# Fitting a nanobody to an archaeal nucleotidyl transferase domain

A tryptophan on a helix, with an arginine beside it and other charged side chains nearby, marks this site on an archaeal polymerase nucleotidyl transferase domain-containing protein.

Target sequence: MSSAEFLVKEARRRAEVFRNLRHYLERLADVIARLDPSAEVYLFGSVAENRHLLSSDIDILVVSEKKPGEVLAELWRKGFGDPFEVHVVAADALEDYRRRTTLVKINQPAEGK

Starting nanobody (VHH): EVQLVESGGGVVQPGGSLRLSCAASGFTLSDYFTYWYRQAAGIERELIAAINSDGRLNYVDSVKGRFTISRDNSENTMYLQMNSLRAEDTGLYYCARDLEDDPFYISDESDYLSWGQGTLVTVSS

All structures and effects on binding here are computed, not measured. Numbering runs sequentially along each chain and follows no antibody scheme. Each candidate makes substitutions in the binder, starting from the best design so far, and replaces that design only if it comes out ahead.

## The binder's loops around target Trp76 and Arg77

What does Y112W do in CDR3, where tyrosine rests against target Arg77?

Prediction: The candidate comes out level. The tryptophan finds no lasting contact, and binder Tyr35 loses its hydrogen bond to Arg77, so the larger ring seems to offer nothing.

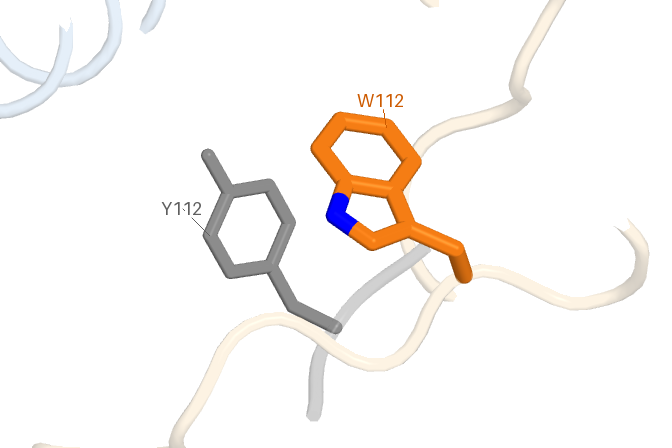
Y112W is shown with the old side chain gray and the new one orange; target residues, blue in close-ups, are too distant to appear here. Each close-up shows one of several predicted models, with close polar atoms joined by dashes; the text goes by what most predictions agree on, which may be fewer bonds.

How does P103D fare, replacing a CDR3 proline whose backbone hydrogen-bonds to target Lys78?

Prediction: It makes no clear difference. The aspartate has no stable partner, suggesting that the backbone bond matters little at this stage.

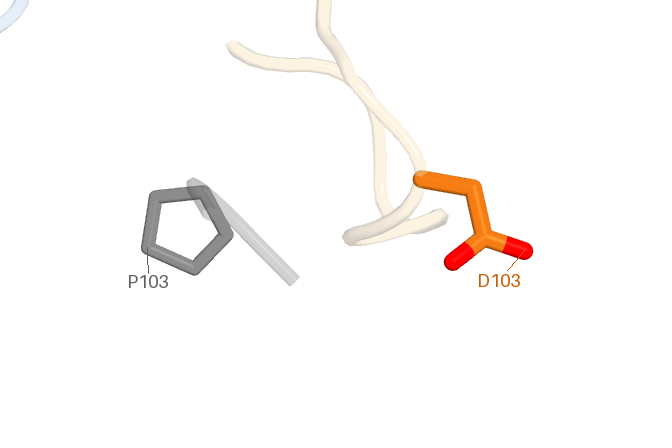
P103D is shown with the old binder overlaid on the new pose.

What follows from F33S in CDR1, where phenylalanine lies against target Arg77?

Prediction: This candidate falls behind. The binder can no longer be placed reliably, perhaps because serine lacks the broad surface that a ring offers an arginine.

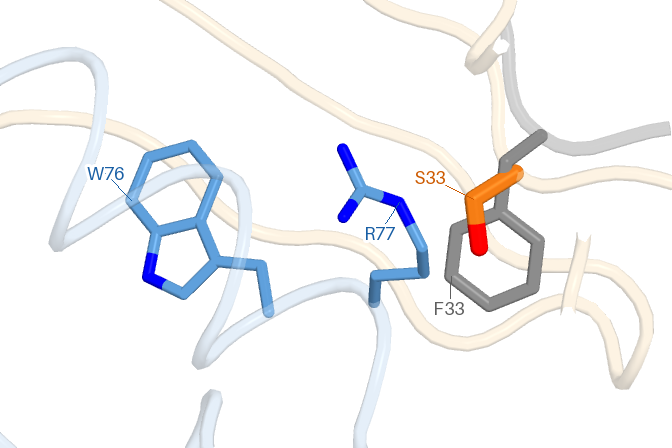
F33S is shown with target Trp76 and Arg77.

Does Y59F matter, at a CDR2 tyrosine that only grazes target Trp76?

Prediction: It comes out ahead and is kept. Phenylalanine also just grazes Trp76, while binder Glu109 gains a salt bridge to target Lys67. The local contacts do not explain the gain, which may be indirect.

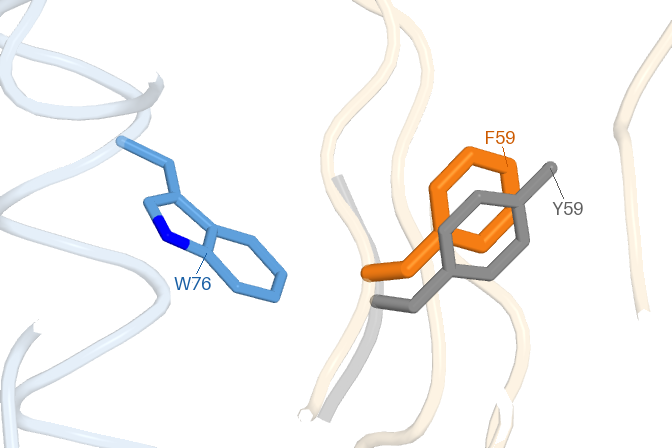
Y59F is shown with target Trp76.

## CDR3 along the target helix

What happens with Y35I/D98Q/I106L? Beforehand, CDR1 Tyr35 touches target Ala73, while in CDR3 Asp98 forms a salt bridge with target Arg77 and Ile106 meets target Arg34 and Glu74.

Prediction: The combination moves ahead, and all three substitutions carry forward. Ile35 has no lasting contact, Gln98 hydrogen-bonds to Arg77 and lies against it, and Leu106 retains Glu74. Binder Phe33 reaches Ala73 and binder Asn52 bonds to the backbone of target Trp76, though the bridge to Lys67 disappears. This comparison cannot credit any one substitution.

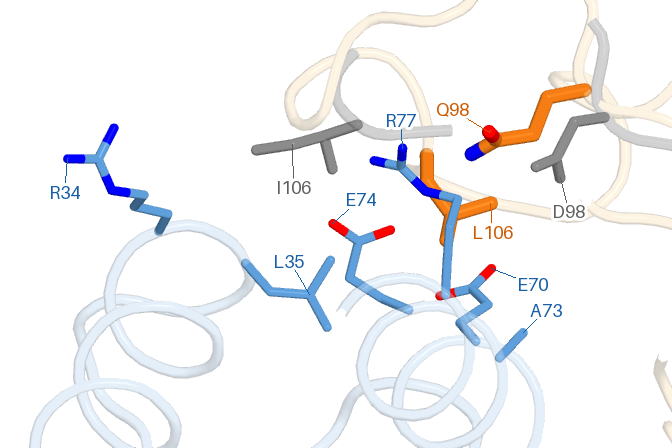
D98Q/I106L is shown with target Arg34, Leu35, Glu70, Ala73, Glu74 and Arg77.

What comes of D101E, which lengthens a CDR3 aspartate salt-bridged to target Arg77?

Prediction: The two designs finish about even. Glutamate makes no steady contact, so this bridge appears dispensable.

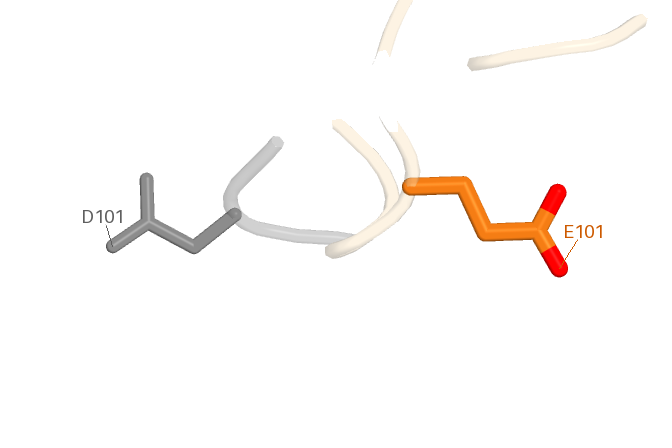
D101E is shown with the old binder overlaid on the new pose.

Can L99D change anything, when this CDR3 leucine has no regular contact with the target?

Prediction: The candidate comes out ahead and becomes the best design so far. Aspartate has no regular partner either, so contacts give no explanation. A polar residue may simply suit the loop better.

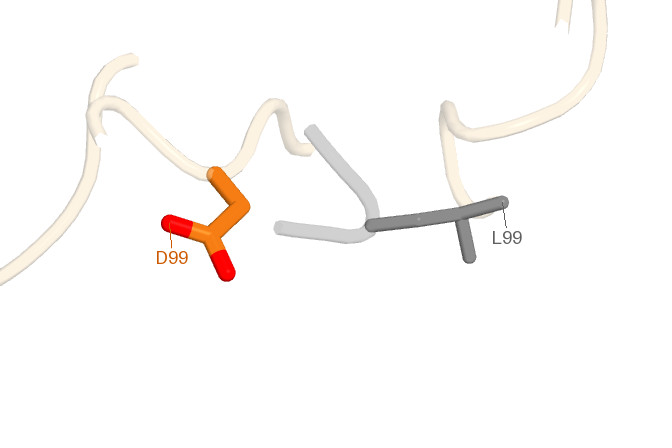
L99D is shown with the old binder superimposed on the new pose.

What if Q98D restores the original aspartate where glutamine now leans on target Arg77?

Prediction: The reversal comes out behind, so Gln98 stays. Aspartate touches Arg77 and adds a salt bridge, but the binder shifts and its Asn52 loses a hydrogen bond to the Arg77 backbone. A neutral amide may preserve the fit better, particularly beside binder Asp99.

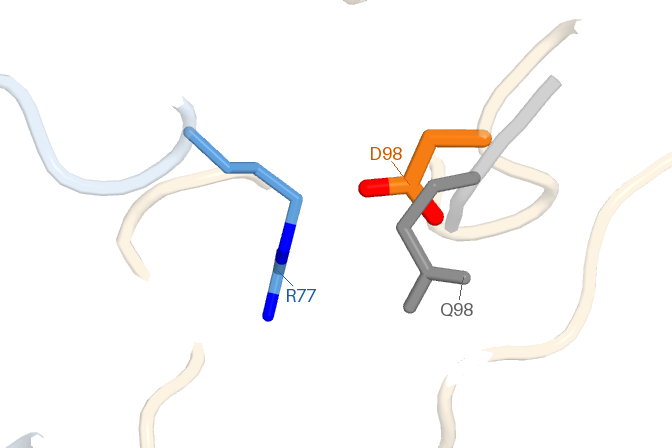
Q98D is shown with target Arg77.

How does L106G do, removing a CDR3 side chain that only brushes target Arg34?

Prediction: It pulls ahead and is retained. Gly106 skims target Lys66, binder Asp102 gains a salt bridge to target Lys78, and binder Pro103 settles against target Leu35 and Glu74. Glycine's small size and flexibility probably let neighbouring residues fit more closely.

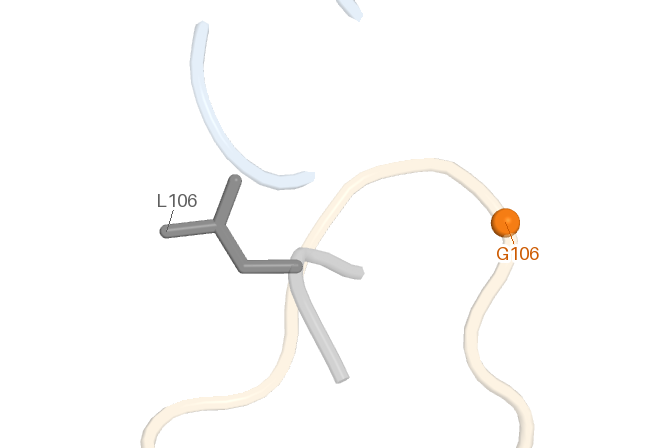
L106G is shown with the old binder overlaid on the new pose.

Where does F33L/P103G/D108L land? Binder Phe33 lies against target Ala73, Trp76 and Arg77; in CDR3, Pro103 meets target Leu35 and Glu74, and Asp108 grazes target Glu70.

Prediction: It lands far behind. No reliable arrangement of the complex emerges. Losing the aromatic ring or loosening the loop could be responsible, but the effects cannot be separated.

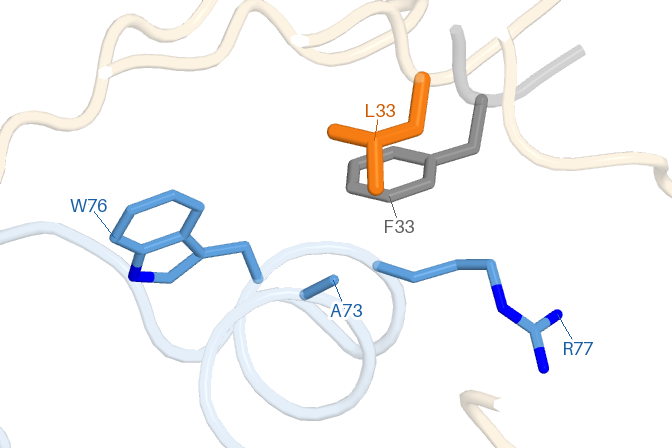
F33L is shown with target Ala73, Trp76 and Arg77.

What does the charge reversal E109R do, where a CDR3 glutamate rests on target Glu70?

Prediction: The result is level, and Glu109 stays. Arginine touches target Glu70 and Ala73 and forms a salt bridge with Glu74, but sits near the positive Arg77. Binder Asp108 also comes close to the negative Glu70, to which binder Tyr112 loses its hydrogen bond. Gains and costs plausibly cancel.

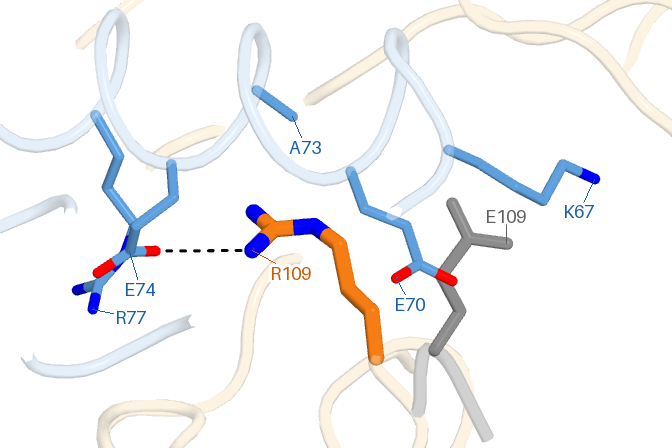
E109R is shown with target Lys67, Glu70, Ala73, Glu74 and Arg77.

And D99T, at the CDR3 aspartate that has no stable target partner?

Prediction: Neither design comes out ahead, so Asp99 remains. Threonine only brushes target Arg77. The earlier gain here may therefore reflect replacing leucine with something small and polar, more than adding charge.

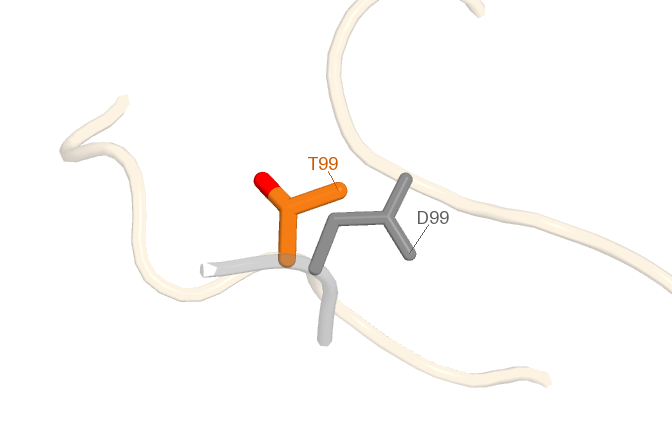
D99T is shown with no target residue near enough to draw.

## The CDR2 and CDR3 flanks

What is the effect of R56K in CDR2? The arginine forms a salt bridge with target Glu10, hydrogen-bonds to the backbone of target Asp82, and lies against the similarly charged target Arg13.

Prediction: The candidate comes out about even. Lysine keeps only the proximity to Arg13, suggesting that arginine's polar contacts bring little net benefit.

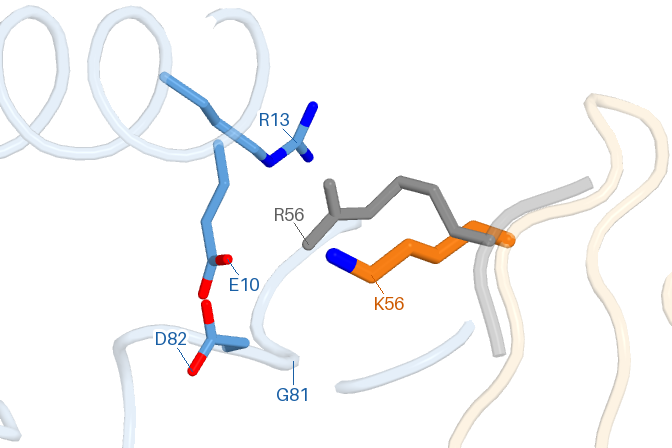
R56K is shown with target Glu10, Arg13, Gly81 and Asp82.

How does N52S fare, shortening the CDR2 asparagine that hydrogen-bonds to the backbone of target Trp76 and Arg77?

Prediction: It drops behind. Serine holds no lasting contact, probably because it cannot reach the backbone as the amide does.

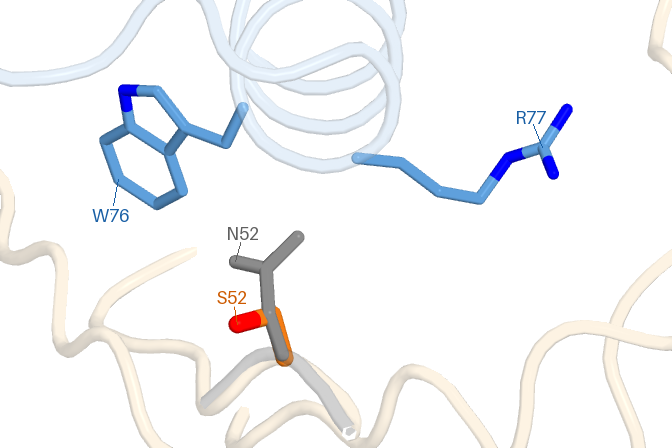
N52S is shown with target Trp76 and Arg77.

What results from R56Y/N58H/G106D? In CDR2, Arg56 engages target Glu10, Arg13 and Asp82, and Asn58 rests on target Trp76; in CDR3, Gly106 skims target Lys66.

Prediction: This set comes out far behind. Tyr56 touches only Arg13, His58 stays on Trp76, and Asp106 has no steady partner. Binder Asp102 loses its bridge to target Lys78 and its proximity to Glu74, while binder Tyr105 loses a backbone hydrogen bond with target Arg34. Replacing glycine may disturb CDR3, though no substitution can be singled out.

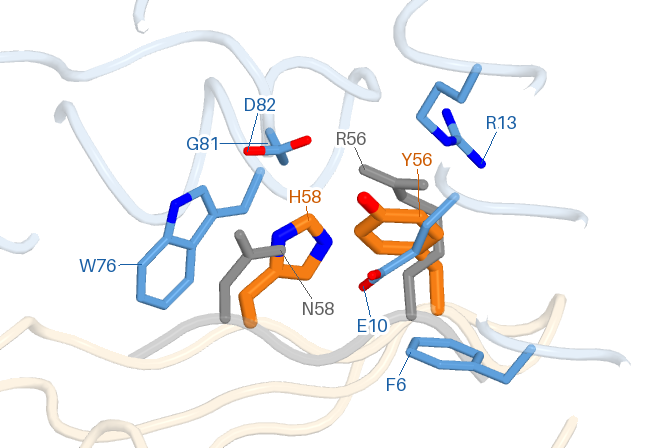
R56Y/N58H is shown with target Phe6, Glu10, Arg13, Trp76, Gly81 and Asp82.

What about Y112F, which removes the hydroxyl from a CDR3 tyrosine now hydrogen-bonded to target Glu70?

Prediction: The candidate falls far behind. Phenylalanine has no stable contact, and binder Asp102 loses its bridges to target Arg77 and Lys78, although binder Asp99 gains a backbone bond to Arg77. The hydroxyl may help position the loop in its present arrangement. The Glu70 bond alone is an incomplete explanation: E109R loses it and stays level, and Y112W is tolerated in the starting design, where tyrosine sits on Arg77.

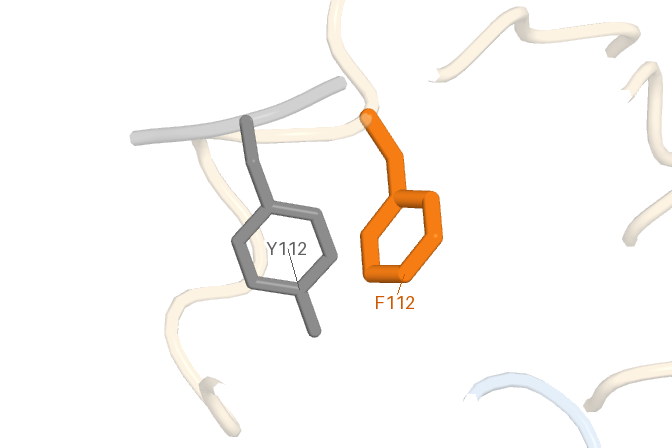
Y112F is shown with the old binder overlaid on the new pose.

## The whole interface

The best design overall carries Y35I/Y59F/D98Q/L99D/I106G. It comes out far ahead of the start in the prediction, with a confidently modelled interface.

Final sequence: EVQLVESGGGVVQPGGSLRLSCAASGFTLSDYFTIWYRQAAGIERELIAAINSDGRLNFVDSVKGRFTISRDNSENTMYLQMNSLRAEDTGLYYCARQDEDDPFYGSDESDYLSWGQGTLVTVSS

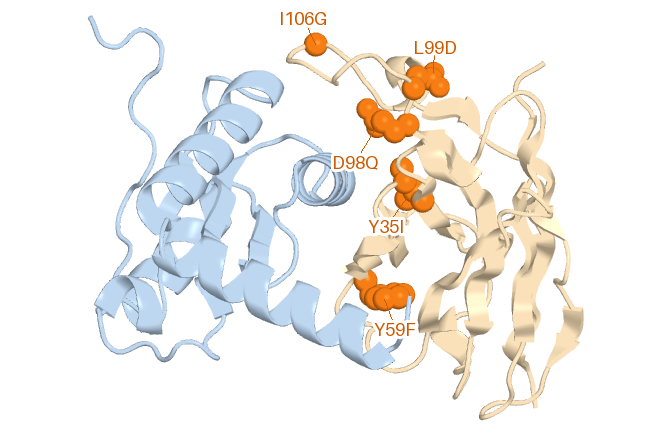
The final complex shows the target in pale blue and the binder in pale orange, with side chains that differ from the start as orange spheres.

The predictions favor a binder that surrounds target Trp76 and Arg77 with an aromatic ring at position 33, an asparagine at 52 that reaches their backbone, and a neutral glutamine at 98. Binder Leu47, Ala50, Asn58 and Val60 complete the modelled packing around Trp76, though none is tested alone. Phenylalanine is preferred to tyrosine at 59.

In CDR3, they favor a small polar residue at 99, glycine at 106 and tyrosine at 112. In that arrangement, binder Asp102 pairs with target Arg34, Arg77 and Lys78, while binder Pro103 and Tyr105 lie against target Leu35. There is latitude for lysine at 56, glutamate at 101 and arginine at 109.

The predictions argue against shrinking binder Phe33 or Asn52 to serine, removing the hydroxyl of Tyr112, or restoring aspartate at 98. On this surface of mixed charges, an added salt bridge is no guarantee of better predicted binding, and the fit of the surrounding loops appears to matter more.